The target was a DUF1801 domain-containing protein from Aquibium: MAETFESVDTYLEALPELPRTIMVRIRELIASVAPGAQEAIRYGMPTALLDGASIVYYAAWKRHVGLYPVYRGSPDYEEKIAPWRDWKDTVRFPLETEVPYDVIELIVTAQVARLRQERDPA

The starting binder was a nanobody, numbered sequentially along its chain: QVQLQESGGGLVQAGGSLRLSCKASGITLESFLTTWYRQAPGKERELVALIIGDGDIRTVDSVKGRFTISRDNVQNTVYLEMNNLKPEDTAVYYCNADLLGSGREYWGQGTQVTVSS

In silico complex, binder last:
Amino acid sequence: MAETFESVDTYLEALPELPRTIMVRIRELIASVAPGAQEAIRYGMPTALLDGASIVYYAAWKRHVGLYPVYRGSPDYEEKIAPWRDWKDTVRFPLETEVPYDVIELIVTAQVARLRQERDPA
Amino acid sequence: QVQLQESGGGLVQAGGSLRLSCKASGITLESFLTTWYRQAPGKERELVALIIGDGDIRTVDSVKGRFTISRDNVQNTVYLEMNNLKPEDTAVYYCNADLLGSGREYWGQGTQVTVSS
Repeated sequence: MAETFESVDTYLEALPELPRTIMVRIRELIASVAPGAQEAIRYGMPTALLDGASIVYYAAWKRHVGLYPVYRGSPDYEEKIAPWRDWKDTVRFPLETEVPYDVIELIVTAQVARLRQERDPA
Repeated sequence: QVQLQESGGGLVQAGGSLRLSCKASGITLESFLTTWYRQAPGKERELVALIIGDGDIRTVDSVKGRFTISRDNVQNTVYLEMNNLKPEDTAVYYCNADLLGSGREYWGQGTQVTVSS
């Protein structure tokens, strides 16, 4: 099945400077939280895989960056990410605002923890 | 039972228009990434357009400005509106729905679009 981009590198190279800077930071953040993750493009969007399972998809759009999916968590977690939640299990960050990388790190950490719990439930 | 049912294909002259529909049962498309793919004879299946979340849309360059993807949450249907059709748009068009991160991915059977010169 043909993809729009062959790699995360080629995806990032095609972006304007502002969204590229943000997406590079997100890429680096994911690699930091999950050093063993493999990068991939699926559905024309960057993702990172732990043992074949996606941590999160992240993509740049005309006026924002989106994360998909961002699963529900504890009430404290939800309070911290609430300003950025959008539709169902999505989170959005407008490009021309200060992107909260600390919130993104919280999200990525939670997504990795969920994947590890599903693999080792007991 | 989950089904995705494409409709709206057919034979059309170059410059014409068609609207494809992907109606779902057994799932609610509003929670899924929904993608239109197409496959021409002898070619690999290729992504055409996708919609996720509250209207995050990607359309590939070869059809940008001519094709529009949209979703009607009440009718549980995703559309592909195709304008200014060209013979190279001739293909079977497939609807795909993926609940990302869940392993739940579904395909329709496809609908034929034929654009004559």

All structures and binding outcomes here were computed, and none was tested experimentally.

The first variant was E30L/S31N/I57F. In the starting binder, Glu30 of CDR1 lay against target Trp87 and formed a salt bridge with Lys88, while Ser31 and Ile57 grazed target Lys88 and Trp61, respectively. Predicted affinity stayed about the same, so the starting design remained the baseline. Leu30 still packed on the tryptophan and Asn31 met the lysine, suggesting that the salt bridge was replaceable.

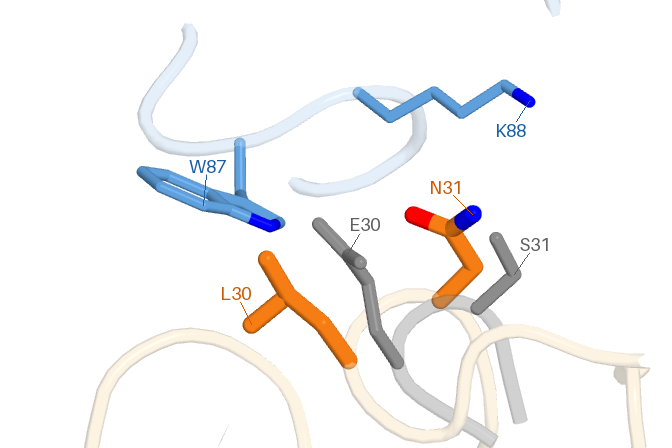
E30L and S31N near target Trp87 and Lys88, with old side chains gray, new ones orange and target residues blue. The close-ups each come from a single predicted structure, whose polar contacts are dashed; the text follows the consensus of the predictions, so the two can differ.

L33D/L50T/E105Q changed three partners of target Tyr43: Leu33 and Leu50 packed on it, and Glu105 hydrogen-bonded to it. The substitutions made the modelled binder far less sticky, and no reliable pose emerged. Surrounding an aromatic ring with smaller, polar groups probably removed useful hydrophobic contact.

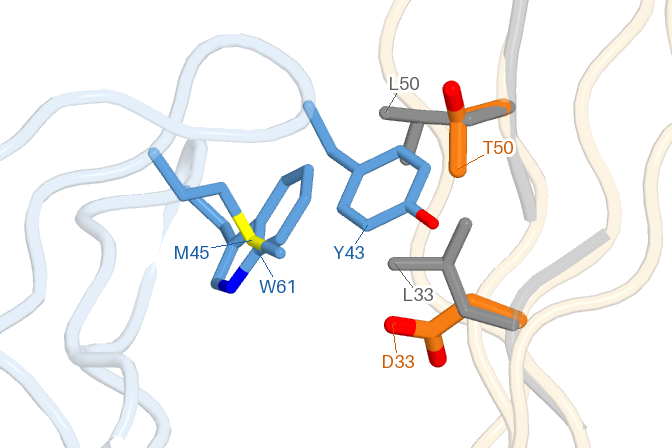
L33D and L50T overlaid on the earlier pose, near target Tyr43, Met45 and Trp61.

N96R/L100M/S102Y/E105Q lay in CDR3. Leu100 rested on target Tyr43, Tyr57 and Pro69, while Asn96 skimmed Tyr43, Ser102 skimmed Tyr71, and Glu105 bonded to Tyr43. The set counted as a large loss for predicted binding. Arg96 and Tyr102 gained contacts, but Met100 and Gln105 left target Tyr43, and binder Asp98 lost its salt bridge to target Arg42. The losses apparently outweighed the gains.

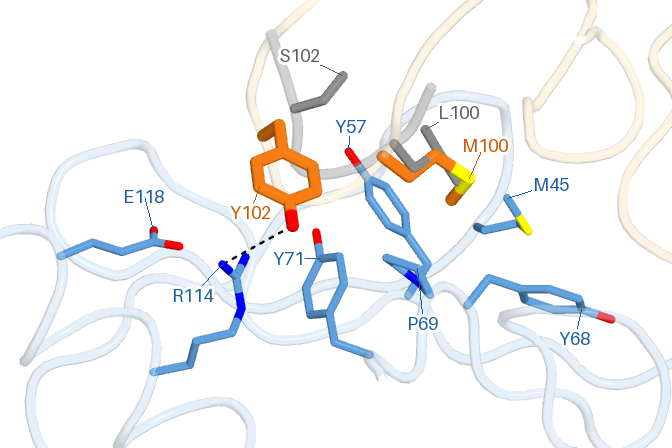
L100M and S102Y near target Tyr57, Tyr68, Pro69, Tyr71 and Arg114.

S31E replaced the CDR1 serine that brushed target Lys88. Following this substitution, the binder was expected to bind more tightly, and it became the baseline. Glu31 made no lasting contact, so direct interactions did not explain the gain, although longer-range attraction to the lysine was possible.

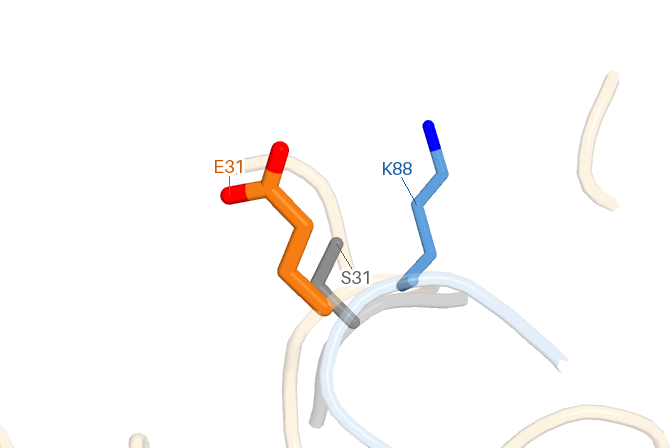
S31E near target Lys88.

E31D/G53S/I57T/S102T altered peripheral positions. Glu31 had no regular partner, while Gly53 lightly touched target Trp87 and Thr90, Ile57 grazed Trp61, and Ser102 grazed Tyr71. Compared with the baseline, the variant produced looser predicted binding. Binder Asp31 and Asp54 gained salt bridges to target Lys88 and Arg92, respectively, while binder Glu30 stopped packing on Lys88. Extra ion pairs thus did not guarantee improvement, perhaps because exposed charges are already well satisfied by water.

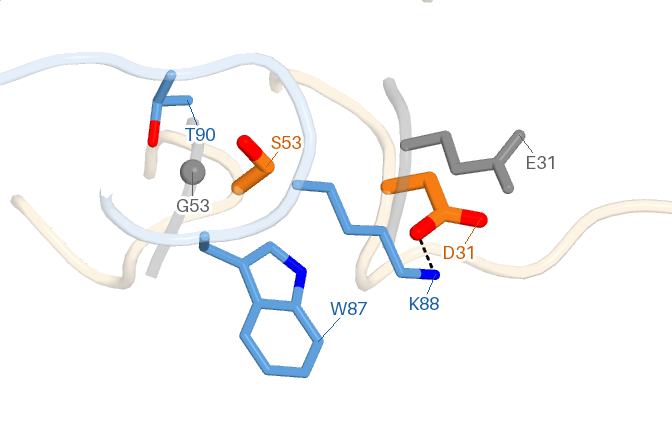
G53S and E31D near target Trp87, Lys88 and Thr90.

In I52M/N96D/S102T, the CDR2 residue Ile52 had packed on target Tyr68, whereas Asn96 and Ser102 had only brushed target Tyr43 and Tyr71. Predicted affinity was essentially unchanged, and the baseline stood. The longer Met52 also reached target Met45 and Trp61, but binder Glu30 lost its hold on target Lys88, so gains and losses may have cancelled.

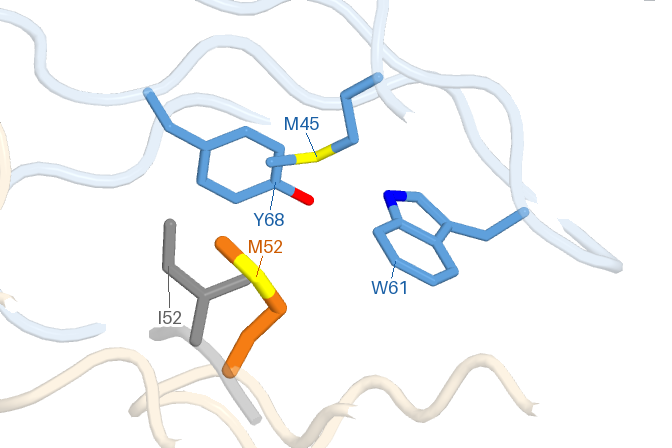
I52M near target Met45, Trp61 and Tyr68.

L33P/I52L/G53S/D56P involved Leu33 on target Tyr43, Ile52 on Tyr68 and Gly53 beside Trp87. Asp56 had packed on target Trp61, hydrogen-bonded to His64 and Tyr68, and paired with Arg92. These substitutions rendered the binder much less sticky in the model, with no dependable placement. Proline restricts the backbone and cannot donate its usual hydrogen bond, so loop distortion was plausible, but no single substitution could be blamed.

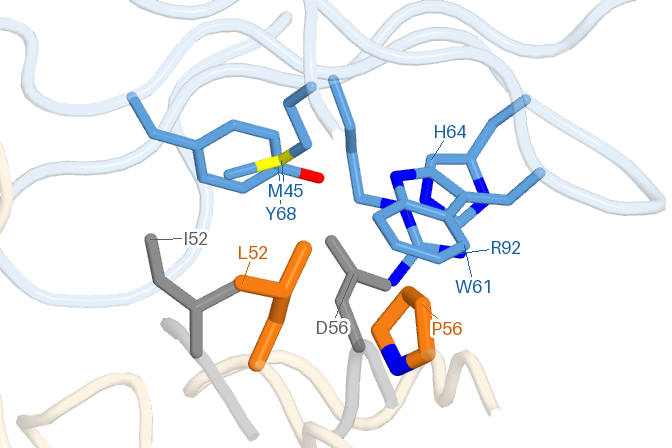
D56P and I52L near target Trp61, His64, Tyr68 and Arg92.

E30R/L50R/G55P replaced Glu30, which paired with target Lys88, Leu50, which lay on Tyr43, and Gly55, which skimmed Arg92. This combination was a heavy loss for predicted binding and yielded no credible pose. Arg30 may have repelled the lysine, Arg50 brought charge to a hydrophobic contact, and Pro55 may have strained CDR2.

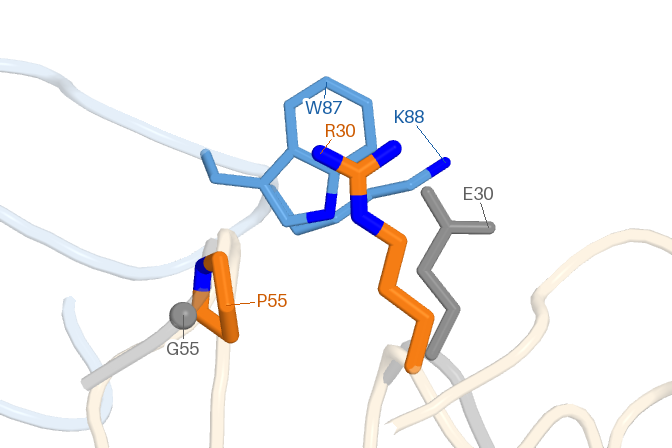
E30R and G55P overlaid on the earlier pose, with target Trp87 and Lys88.

G55D/D56P/L99R/S102T spanned CDR2 and CDR3. Gly55 grazed target Arg92, Asp56 held its polar network with target His64, Tyr68 and Arg92, Leu99 had no steady partner, and Ser102 grazed target Tyr71. With these substitutions, the binder was predicted to bind more tightly, and all four were carried forward.

Pro56 gave up the network, but Asp55 took over the salt bridge to target Arg92, despite lying near the like-charged Asp86. Arg99 paired with target Asp89 and, along with Thr102, packed on target Tyr71. Relocating the acid while extending CDR3 contacts probably helped, though no contribution was isolated. Proline at position 56 was evidently tolerable in this setting.

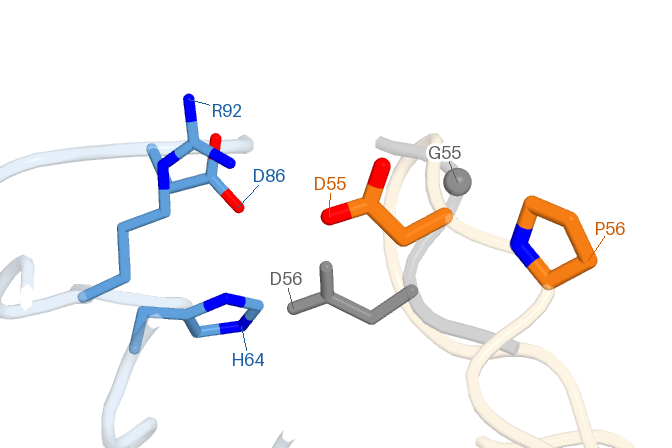
D56P and G55D near target His64, Asp86 and Arg92, with the old binder overlaid on the new pose.

D54Y replaced a CDR2 aspartate that rested on target Trp87. Relative to the baseline, it gave roughly equivalent predicted binding and was not kept. Tyr54 packed on the same tryptophan, and binder Glu31 gained a salt bridge to target Lys88, with no apparent net benefit.

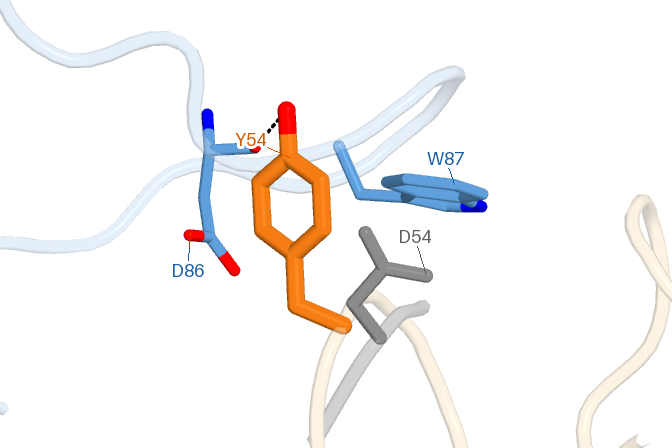
D54Y near target Asp86 and Trp87.

L100F changed the CDR3 leucine nestled among target Tyr43, Tyr57, Tyr68 and Pro69. Predicted affinity fell sharply. Phe100 kept the backbone hydrogen bond to target Tyr71 but lost contact with Tyr43 and Tyr57. Because this substitution stood alone, it suggested that the site needed a particular shape, which a branched leucine supplied better than a rigid ring.

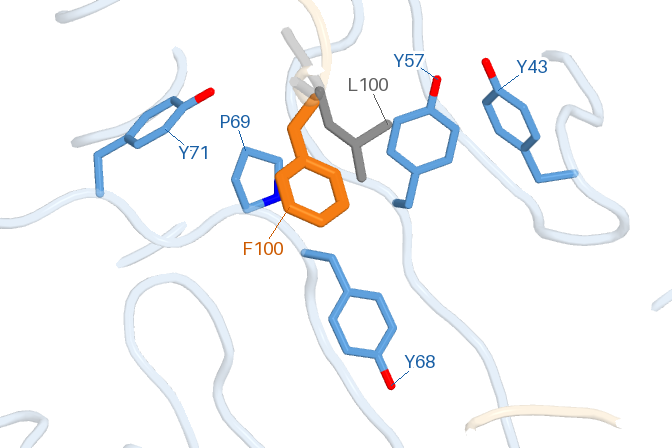
L100F among target Tyr43, Tyr57, Tyr68, Pro69 and Tyr71.

T35Y/L50F/G53N/R58L altered Thr35 and Leu50, which respectively grazed and packed on target Tyr43, along with Gly53 near target Trp87 and Arg58 on target Trp61. The modelled binder became far less sticky and could not be placed reliably. Two added rings may have crowded the tyrosine, although the other substitutions could also have contributed.

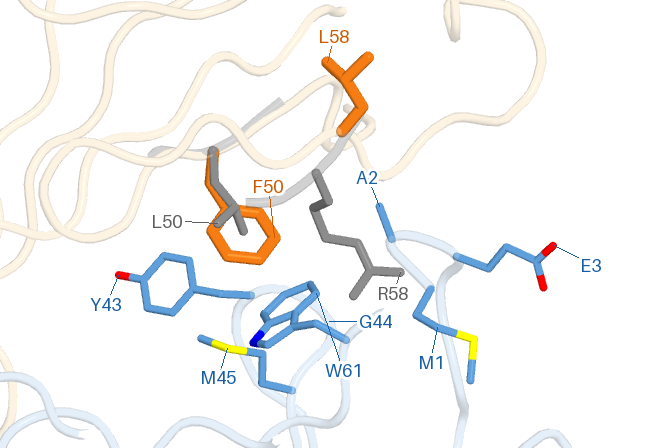
R58L and L50F overlaid on the earlier pose, near target Glu3, Tyr43, Met45 and Trp61.

In T35S/G101T/T102F/E105D, Thr35 had skimmed target Tyr43 and Glu105 had hydrogen-bonded to it. Gly101 had lightly touched target Ser54 and the helix bearing Glu118, and Thr102 had packed on target Tyr71. The set was a major setback for predicted binding. Thr101 bonded to target Tyr71 and Phe102 reached Glu118, but Leu100 lost its backbone bond to Tyr71, and the shorter Asp105 no longer bonded to Tyr43. Replacing the glycine may have reshaped CDR3.

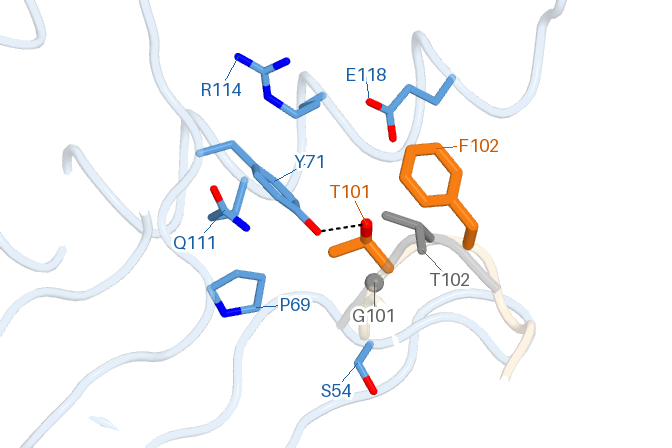
G101T and T102F near target Ser54, Tyr71, Arg114 and Glu118.

D98S/L100F/T102K affected Asp98, which bonded to target Tyr43, Leu100 in its tyrosine-lined site, and Thr102 on target Tyr71. Following these substitutions, the binder was expected to bind much less tightly. Ser98 preserved the hydrogen bond and Lys102 paired with target Glu118, but Phe100 lacked the leucine's contact with Tyr43 and its backbone bond to Tyr71. The phenylalanine was the likeliest cause, given its effect alone.

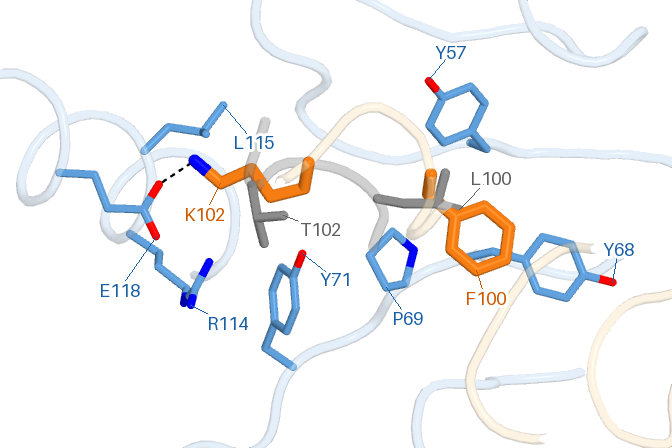
L100F and T102K near target Tyr57, Tyr68, Pro69, Tyr71 and Glu118.

T34V/I52L/G103L replaced Ile52, which packed on target Tyr68 and Thr90, and two residues without regular partners, Thr34 and Gly103. Against the baseline, it produced tighter predicted binding and was adopted.

The pose shifted. Leu52 lay on target Tyr68 and Pro69, Leu103 covered target Gly52 and Ala53, and Val34 still made no steady contact. Binder Thr35 now packed on target Tyr43, and binder Asp55 hydrogen-bonded to target Thr90. Meanwhile, binder Glu30 lost its packing contacts, and binder Arg99 lost its salt bridge to target Asp89. Broader nonpolar contact plausibly drove the gain, but the credit belonged to the set.

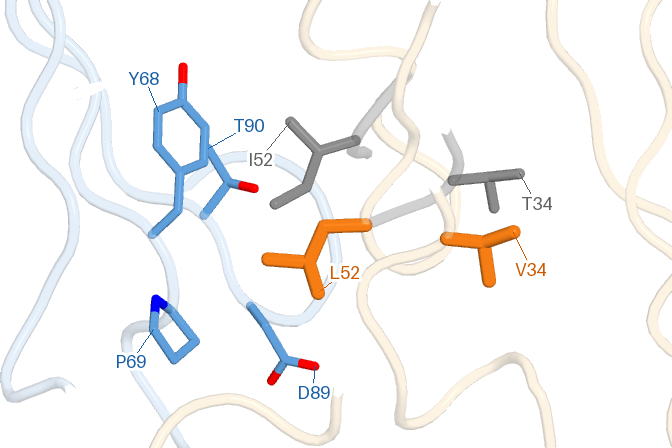
I52L and T34V with target Tyr68, Pro69, Asp89 and Thr90.

R58F/D98A/G101V changed three well-connected residues. Arg58 paired with target Glu3 and lay on Trp61, Asp98 engaged target Arg42 and Tyr43, and the Gly101 backbone bonded to target Ser54. Predicted affinity dropped steeply, and no reliable pose remained. Nonpolar side chains could not sustain either salt bridge, and valine may have hindered the loop's backbone geometry.

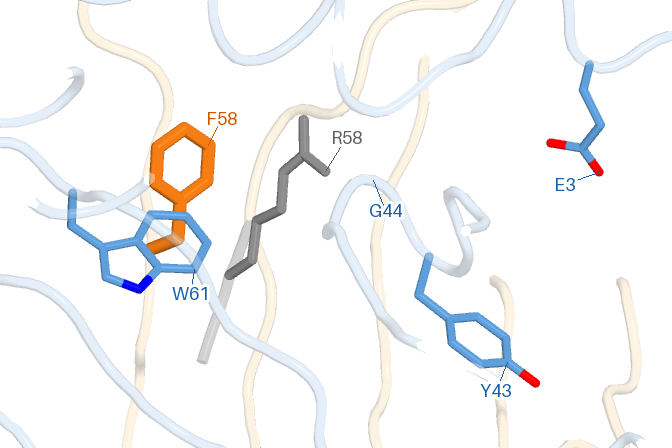
R58F near target Glu3, Tyr43, Gly44 and Trp61.

D54Y was then made in the shifted baseline, where Asp54 still rested on target Trp87. This time it left the modelled binder less sticky and was discarded. Tyr54 kept the contact, but binder Asp55 moved close to target Asp86. Repulsion may have contributed, although an earlier baseline had tolerated that proximity. The same substitution could thus behave differently in a different background.

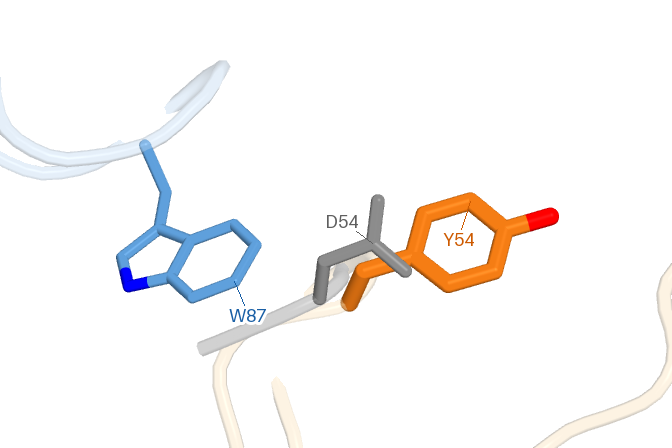
D54Y beside target Trp87.

The best design carried S31E/T34V/I52L/G55D/D56P/L99R/S102T/G103L. It had a confidently modelled interface and far better predicted binding than the start.

Its sequence was: QVQLQESGGGLVQAGGSLRLSCKASGITLEEFLVTWYRQAPGKERELVALILGDDPIRTVDSVKGRFTISRDNVQNTVYLEMNNLKPEDTAVYYCNADRLGTLREYWGQGTQVTVSS

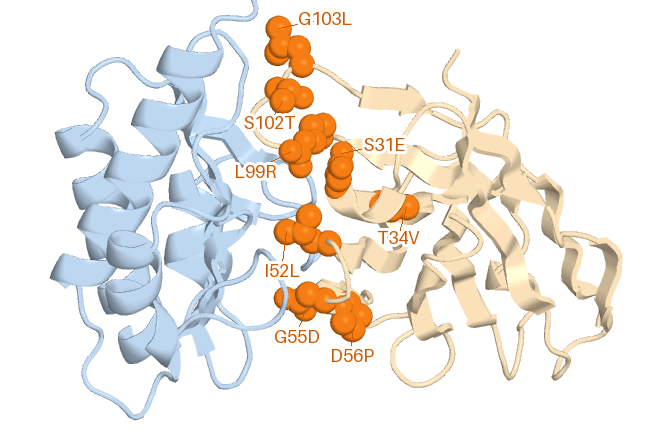
The final complex, with the target pale blue, the binder pale orange and the substituted side chains as orange spheres.

The predictions favored a binder that fitted closely against the target's aromatic residues. The clearest preference was for leucine at binder position 100, packed on target Tyr57 and Pro69 with its backbone bonded to Tyr71. Target Tyr43 was best served by binder Leu33, Thr35 and Leu47, with a hydrogen bond from Asp98. Aliphatic side chains at binder positions 52 and 57 suited target Tyr68, and binder Leu103 covered target Gly52 and Ala53.

Around this core, the favored design placed binder acids at positions 98 and 105 against target Arg42, and at position 30 against Lys88, with another nearby at position 31. Binder Arg58 met target Glu3 and Trp61, binder Arg99 met target Tyr71, and binder Asp54, Asp55 and Pro56 lay against target Trp87.

The predictions argued against phenylalanine at binder position 100 and, in the final pose, tyrosine at position 54. They also disfavored replacing binder Leu33, Leu50, Arg58, Asp98, Gly101 or Glu105, although that evidence came only from combined substitutions. Added salt bridges did not make up for a poorer fit among the target's tyrosines.